Designing an antibody against a bacterial N-acetyltransferase

The target is a bacterial N-acetyltransferase, or possibly one domain of it, with this sequence: MMYLETERLIVRSLQQSDELPFIEMASDGSLTEIYGDCGECHKWMGRFISEAMELEALNNPRNEYLAFAIEEKVSHAVVGSVGSSFYEDFDEVGVTYFIGAKYRGNGYAAEALLSFVNYLCTTYDIAKLVATANVHNIASCKTLEQADFVLVETKMYQDLYDECEGMSNIYIRKK

The binder is an antibody Fv, which starts as: VH: EVQLQESGPSLVKPSQTLSLTCSVTGVDIRGDRLNWIRKFPGNKFEYMGYISFFRNTHYNPSLKSRISFTRDTSKNQFYLKLNSVTTEDTATYYCAIDFVYIWGAGTTVTVSS VL: DVVMTQSPVSLPVSLGDQASISCRSSQSLVYTNGDNRLHWFLQKPGQSPKLLIYKASNRASGVPDRFSGSGSGTDFTFKISRVEAEDLGVYFCFQSYSPQVTFGGGTKLEIK

Predicted structure:
């Protein structure tokens, strides 16, 4: 079971009760860059959370994705997610994250991501991480830079989450 | 009730590309690992690999140079493409979901001149 | 690849007998949460595979309680307490510990 504390947040293992807050965060369409079309997400979110819990038990970020909840310490609200996926094109573990729209603008993404990156590198002896963000997603690009990711390339790329190619910034973070 | 059904050609000539479709009803495939397995004559199963929620893929190393998986979540379908087939690719092909717990009916593909 | 060794290859029985099938893996199949990633399915002639036991000992939905599984780590056993005619077919174990799923060679349950 995963449990990381930051100043304001807890990054923790997903549990089935996270389904409702994840559906709420996805329902306004703002997470399309992460989940694709979320118009009917109530039909699949429960199974996604169940699979994520199984893959955490596998405990192998070079083979399977990992996904975790971000919770505020004080309110206990689920405010977002951090995770990892293996990017075969780069032969590296990559990171993903989101903060629900009503919780944005508080620095939560960078705070959670820094803690999660340290966890990944230490726990799995990972020397290098990758991240991608659409060039127009200024907030994501800034979050990655605040988490010490360095832009190394900008190109047309089909991200793991995307249905088609888009102009993307490719970031690397060394341990 | 969850159901999976494979569809595609029953006969393919050597050196051609085999393309199969898995159609899923009763569940949305976005939250699942989507698997392909084949069964050779003689009751020998071979796992071909999967495509997952984030389009992470795993391919059987023996097939990696010839195989690709895709999906279309708007149609609730996922796909197998196997290039450069030979007679040794003659098999019954299955799709499966839920960590290979739920299987389709299978479709038999013969590779022959 | 994780090698799965299944025995016997053929298991002739009379109706009402107990049946026991062994499956051994080349490495431990235990996840960090304690789950054994070893499963059993049946394929009858002309039918799709049907899951019977998942994670070593859990019966899948709708599976009669005469079917059971046990074992841990590398050694696993599948049992039928009283074989019925509808149980005839080929039984397979498979592992989902590795991303590369592998299968046992099968055990044909048949009337002697």

The site centres on the target's helical stretch from Lys43 to Leu58 and the following loop through Tyr65, with Tyr35 and the loop around Tyr161 nearby. Numbering runs sequentially along each chain. Binder residues are marked heavy-chain or light-chain, and all others are the target's. The structures and outcomes here are a model's predictions, plausible but unmeasured. Each variant is compared with its parent, the best design so far.

Heavy-chain Arg55, in CDR-H2, hydrogen-bonds to the backbone of Asp159, Leu160 and Asp162. What does Arg55Gln do? The variant comes out level in the prediction. Glutamine only grazes Leu160 and Asp162, while heavy-chain Arg30 gains a bond to the Tyr35 backbone. The lost bonds seem dispensable, or are offset.

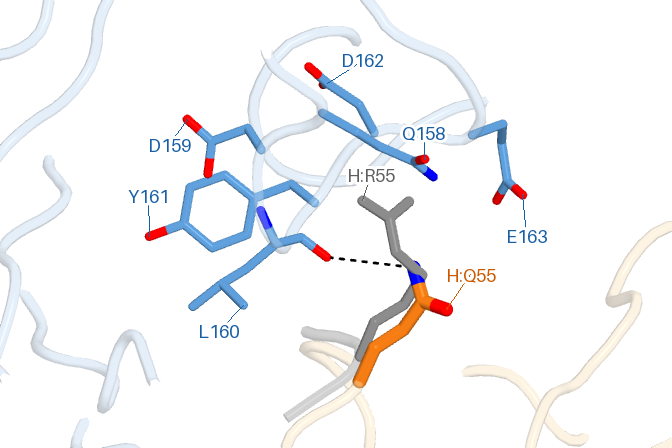
Heavy-chain Arg55Gln beside target residues Gln158 to Glu163, with the old side chain gray, the new one orange and the target blue. Only one of the repeated predictions is pictured each time, with dashes for its possible hydrogen bonds; only those that persist from model to model count as bonds in the text.

How does heavy-chain Arg30Tyr fare, replacing a CDR-H1 residue that bonds to the Asp37 backbone and rests on Trp44? It is predicted to bind worse. Tyrosine keeps both contacts and also packs on Asp37, but heavy-chain Arg55 loses its bonds to Leu160 and Asp162. A flexible, positive side chain may suit the acidic Asp37 better than a neutral ring.

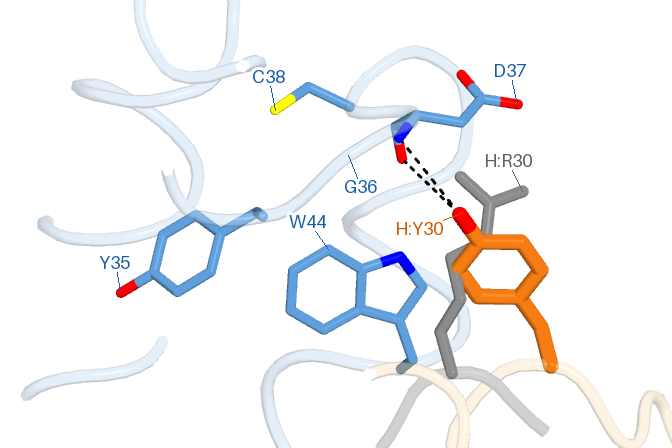
Heavy-chain Arg30Tyr with the target's Tyr35, Asp37 and Trp44.

Light-chain Asn33, in CDR-L1, lies against Ala57. What follows from Asn33Trp? Predicted binding is about the same. The large ring adds Met1 and Met53 to that contact, but gains and losses elsewhere, including loss of the heavy-chain Arg33 salt bridge to Glu64, may leave no net benefit.

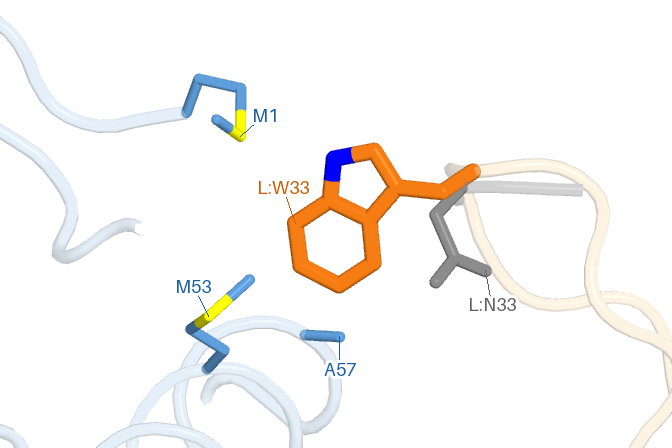
Light-chain Asn33Trp near the target's Met1, Met53 and Ala57, with the old binder laid onto the new pose.

Heavy-chain Arg33, in CDR-H1, pairs with Glu64 and bonds through its own backbone to Glu51. What happens with Arg33Trp? The variant comes out far behind in the prediction. The model cannot place the antibody reliably, so no new contacts can be read. Putting a bulky, neutral ring among these glutamates probably spoils both fit and charge pairing.

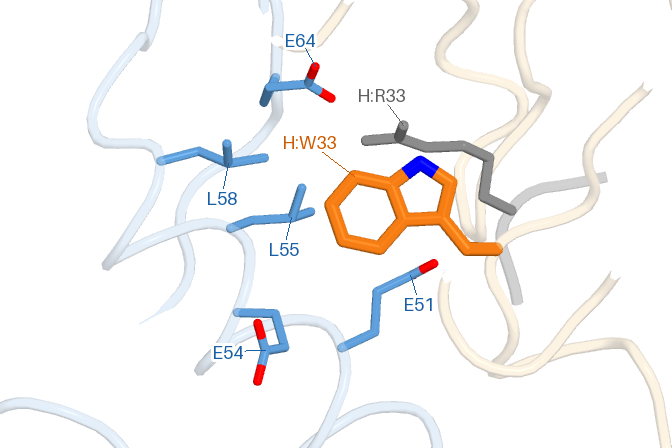
Heavy-chain Arg33Trp with the target's Glu51, Glu54, Leu55, Leu58 and Glu64.

What about light-chain Asn33Met, another replacement for the asparagine against Ala57? This one is predicted to bind worse. Methionine finds no stable contact, and the heavy chain trades packing on Lys43, Arg47 and Tyr161 for other contacts. Since asparagine and tryptophan both reach Ala57, losing that touch may matter.

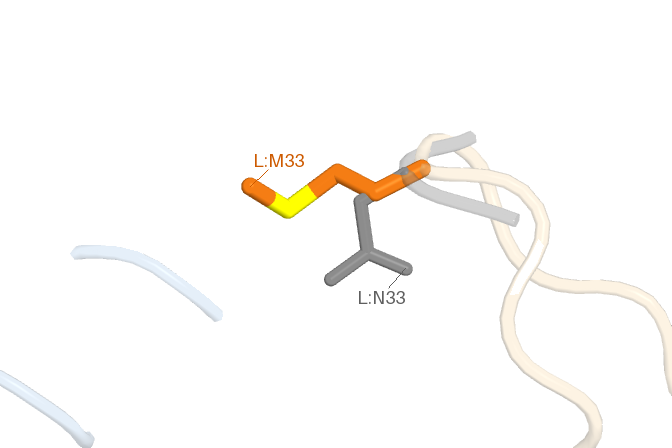
Light-chain Asn33Met, with the old binder laid onto the new pose and no target residue close enough to draw.

Heavy-chain Asp32, in CDR-H1, packs on Arg47 and forms a salt bridge with it. How does Asp32Ser compare? It comes out ahead in the prediction and becomes the parent. Serine holds Arg47 by a hydrogen bond instead. Glu51 is also nearby, so a neutral hydroxyl may satisfy the arginine without bringing negative charge toward an acidic surface.

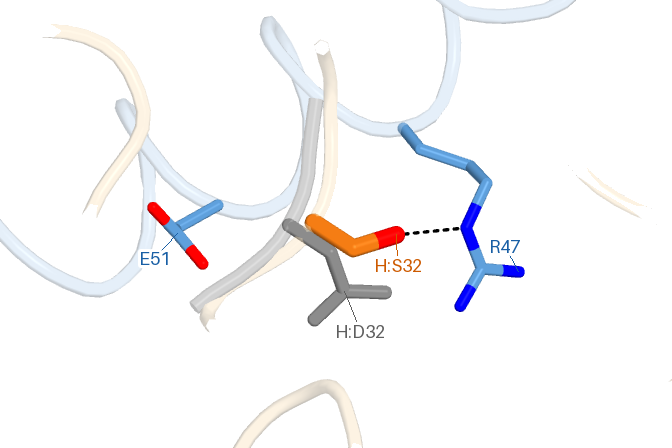
Heavy-chain Asp32Ser with the target's Arg47 and Glu51.

What comes of heavy-chain Thr57Arg, at a CDR-H2 position that just brushes Glu88? The prediction hardly moves. Arginine forms a salt bridge with Asp89 and packs on Leu160, and heavy-chain Ser52 gains a bond to Glu51. An ion pair at the rim may barely repay the cost of displacing water and restraining a long side chain.

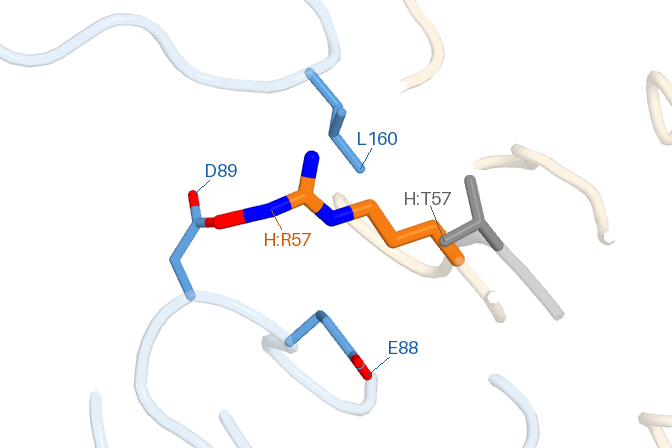
Heavy-chain Thr57Arg with the target's Glu88, Asp89 and Leu160.

Light-chain Lys55, in CDR-L2, makes a salt bridge with Glu54. What is the effect of Lys55Gly? The variant falls behind in the prediction. Glycine has no side chain to reach the target, and a few heavy-chain contacts shift too. The likeliest cost is the missing positive partner for Glu54.

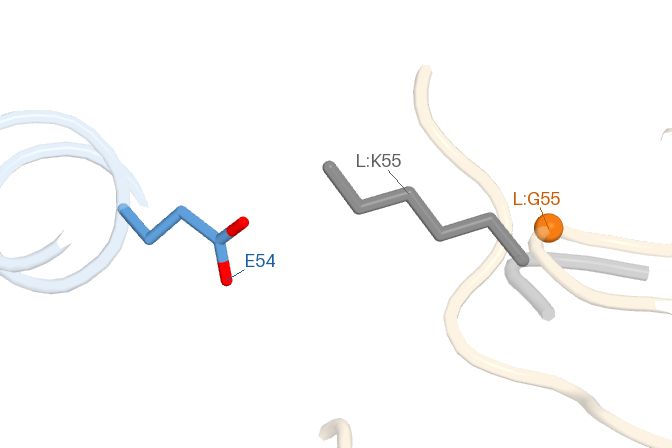
Light-chain Lys55Gly with the target's Glu54.

Light-chain Asn36, in CDR-L1, has no lasting contact with the target. Where does Asn36Ser leave the design? It is level with the parent in the prediction. Serine makes no stable contact either, and although heavy-chain Arg55 slips off Leu160, this swap of small polar residues appears to matter little.

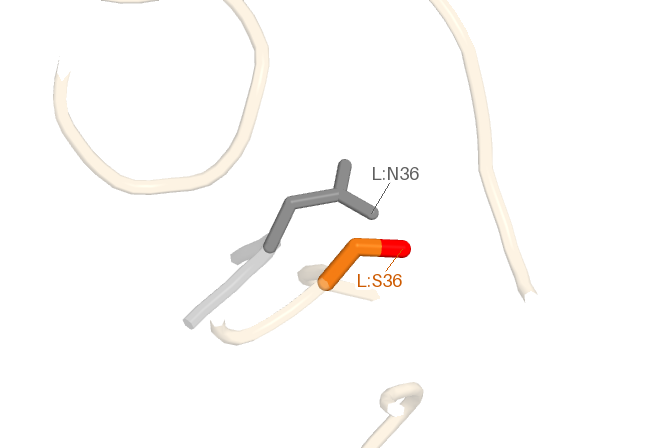
Light-chain Asn36Ser, with no target residue close enough to draw.

In the parent, heavy-chain Tyr50 of CDR-H2 hydrogen-bonds to Glu64 and the Asn63 backbone. What does Tyr50Pro bring? The variant is predicted to bind better, and the edit is carried forward. Proline scarcely reaches Glu64, and light-chain Thr32 loses its bond to Ala57. However, heavy-chain His58 now bonds to and packs on Asn63, and the backbone of heavy-chain Phe53 bonds to Glu51. Removing the large ring may let these neighbours settle against the target.

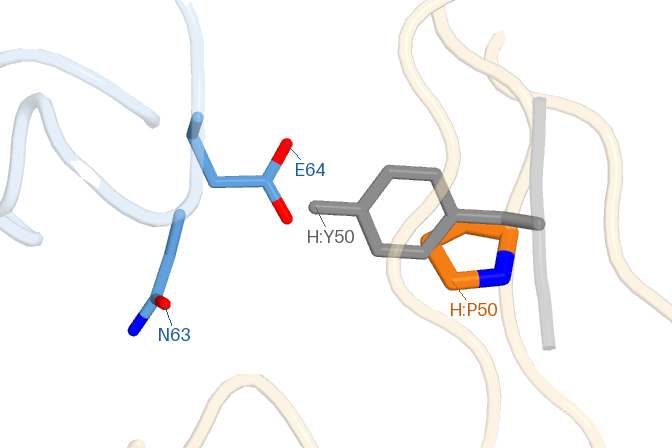
Heavy-chain Tyr50Pro with the target's Asn63 and Glu64.

Heavy-chain Phe54, in CDR-H2, sits among Tyr35, Phe48, Tyr65 and Tyr161. How does Phe54Tyr turn out? Predicted binding is essentially unchanged. Tyrosine loses Tyr35 but keeps the other aromatic partners, and its hydroxyl finds no bond. The shared ring probably does the work.

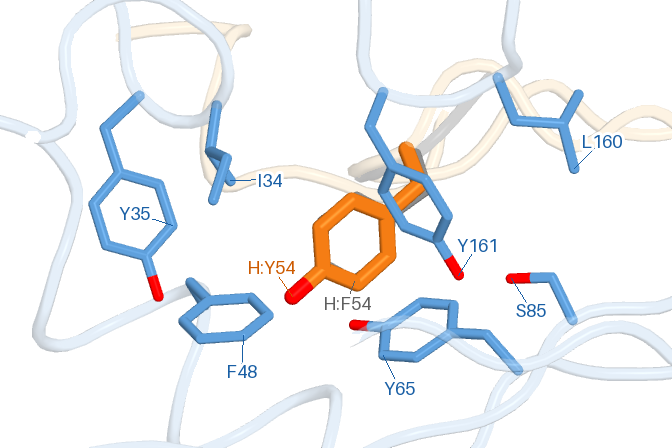
Heavy-chain Phe54Tyr among the target's Tyr35, Phe48, Tyr65 and Tyr161.

What happens with light-chain Tyr31Asp, where the CDR-L1 tyrosine lies on Ala57 and Leu58? It comes out ahead in the prediction and is the new parent. Aspartate keeps only Ala57, but light-chain Thr32 now packs on that alanine and bonds to its backbone through both side chain and main chain. Light-chain Asp35 also no longer sits close to the like-charged Glu54. The smaller residue seems to let the loop seat better at the helix end.

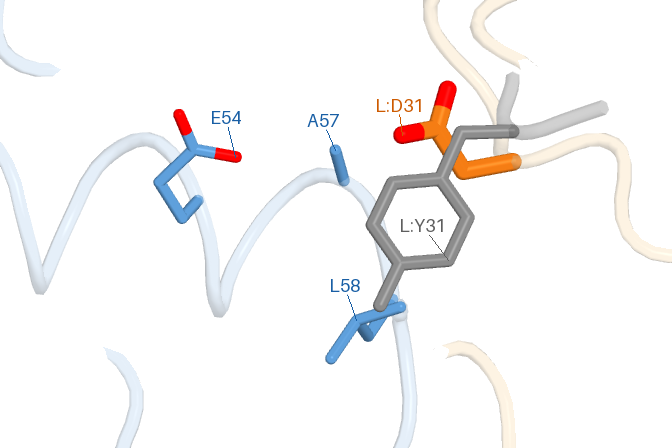
Light-chain Tyr31Asp with the target's Glu54, Ala57 and Leu58.

Heavy-chain Arg33 still engages Glu51 and Glu64. What does Arg33Lys do? The prediction puts it on a par with the parent. Lysine preserves both the backbone bond and the salt bridge. Taken with the tryptophan result, this suggests that the position needs a long, positive side chain, and that either kind serves.

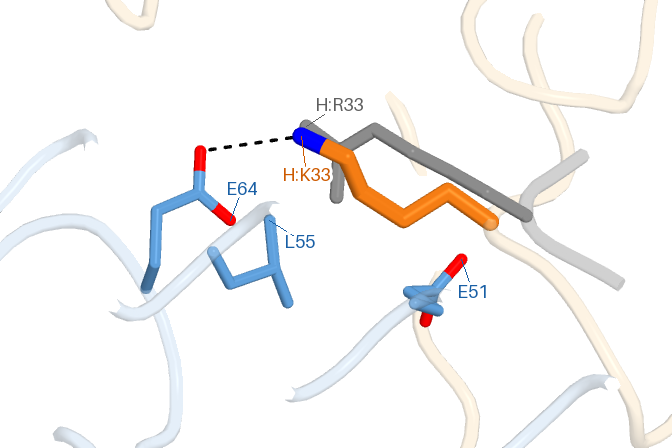
Heavy-chain Arg33Lys with the target's Glu51, Leu55 and Glu64.

Light-chain Tyr97, in CDR-L3, only skims Leu58. What is the result of Tyr97Ala? The two designs are about even in the prediction. Alanine skims Leu58 too, though light-chain Arg37 loses a bond to the Glu54 backbone. The ring apparently contributes little to the interface.

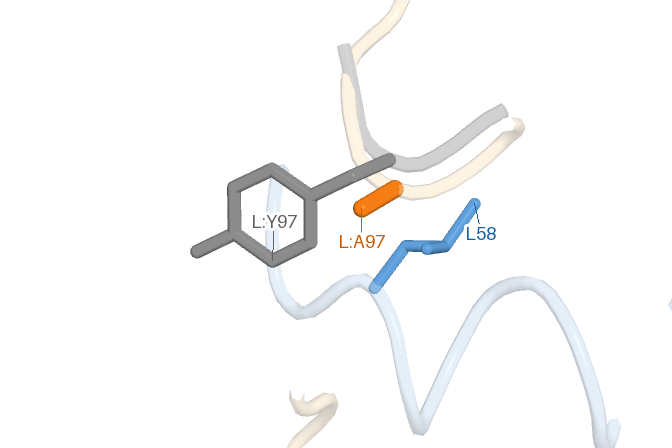
Light-chain Tyr97Ala with the target's Leu58.

Light-chain Asn33 still rests on Ala57. How does Asn33Trp fare in the present parent? Again the prediction is level. Tryptophan covers Met1, Met53, Glu56 and Ala57, and heavy-chain Arg33 gains a salt bridge to Glu51, but light-chain Thr32 stops packing on Ala57. Wider coverage at this edge seems to bring no net gain.

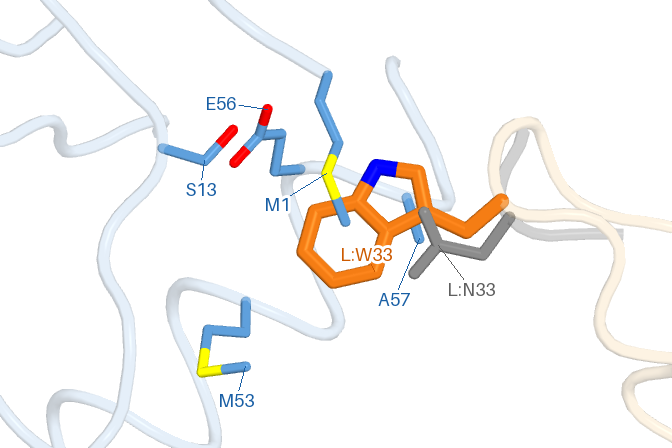
Light-chain Asn33Trp with the target's Met1, Met53, Glu56 and Ala57.

What does heavy-chain Arg30Lys change, given the arginine's contacts with the Asp37 backbone and Trp44? Predicted binding stays much the same. Lysine keeps both and adds a bond to the Tyr35 backbone. As tyrosine kept those contacts yet fell behind, charge or flexibility is probably what counts.

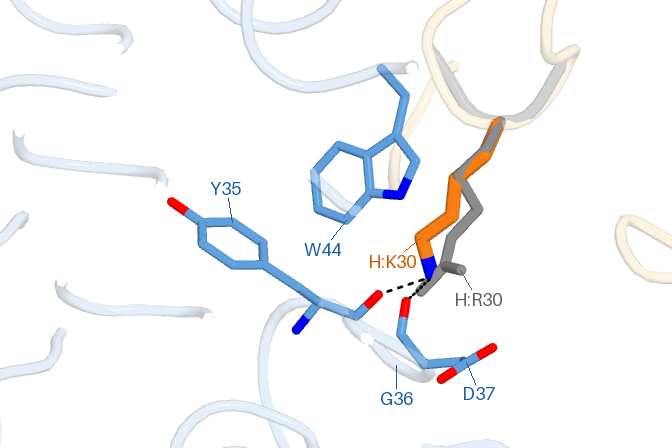
Heavy-chain Arg30Lys with the target's Tyr35, Gly36, Asp37 and Trp44.

The best design carries heavy-chain Asp32Ser and Tyr50Pro with light-chain Tyr31Asp. It is predicted to bind far better than the start, with a confidently modelled interface. Its sequence is: VH: EVQLQESGPSLVKPSQTLSLTCSVTGVDIRGSRLNWIRKFPGNKFEYMGPISFFRNTHYNPSLKSRISFTRDTSKNQFYLKLNSVTTEDTATYYCAIDFVYIWGAGTTVTVSS VL: DVVMTQSPVSLPVSLGDQASISCRSSQSLVDTNGDNRLHWFLQKPGQSPKLLIYKASNRASGVPDRFSGSGSGTDFTFKISRVEAEDLGVYFCFQSYSPQVTFGGGTKLEIK

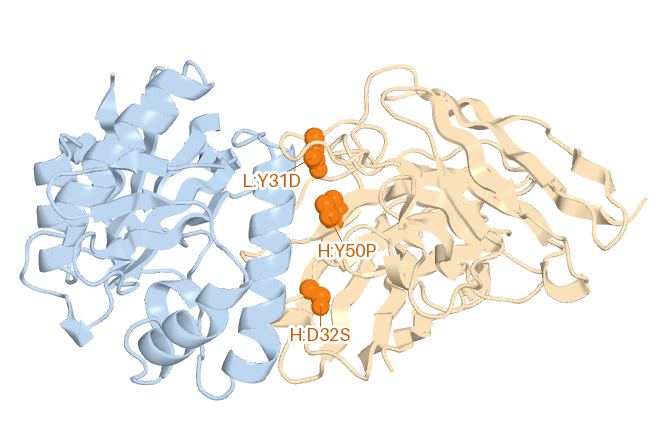
The final complex, with the target pale blue, the binder pale orange and the side chains that differ from the start as orange spheres.

The predictions favor a binder with aromatic rings at heavy-chain 53 and 54, set against the patch of Tyr35, Trp44, Phe48, Tyr65 and Tyr161, and heavy-chain Phe99 on Glu54 and Leu55, though of these only position 54 was varied. Around them they favor positive side chains facing acidic residues: arginine or lysine at heavy-chain 33 for Glu64 and at heavy-chain 30 near Asp37, and light-chain Lys55 alongside Arg37 for Glu54. Arg47 is best met by a small hydroxyl at heavy-chain 32, with heavy-chain Asp98 supplying a salt bridge in the final model.

They also favor smaller residues, proline at heavy-chain 50 and aspartate at light-chain 31, which appear to let neighbours engage Asn63, Glu51 and Ala57. Extra contacts at the rim bring little. The edits to avoid are aromatic replacements for the positive residues at heavy-chain 30 and especially 33, removal of the light-chain lysine facing Glu54, and methionine at light-chain 33.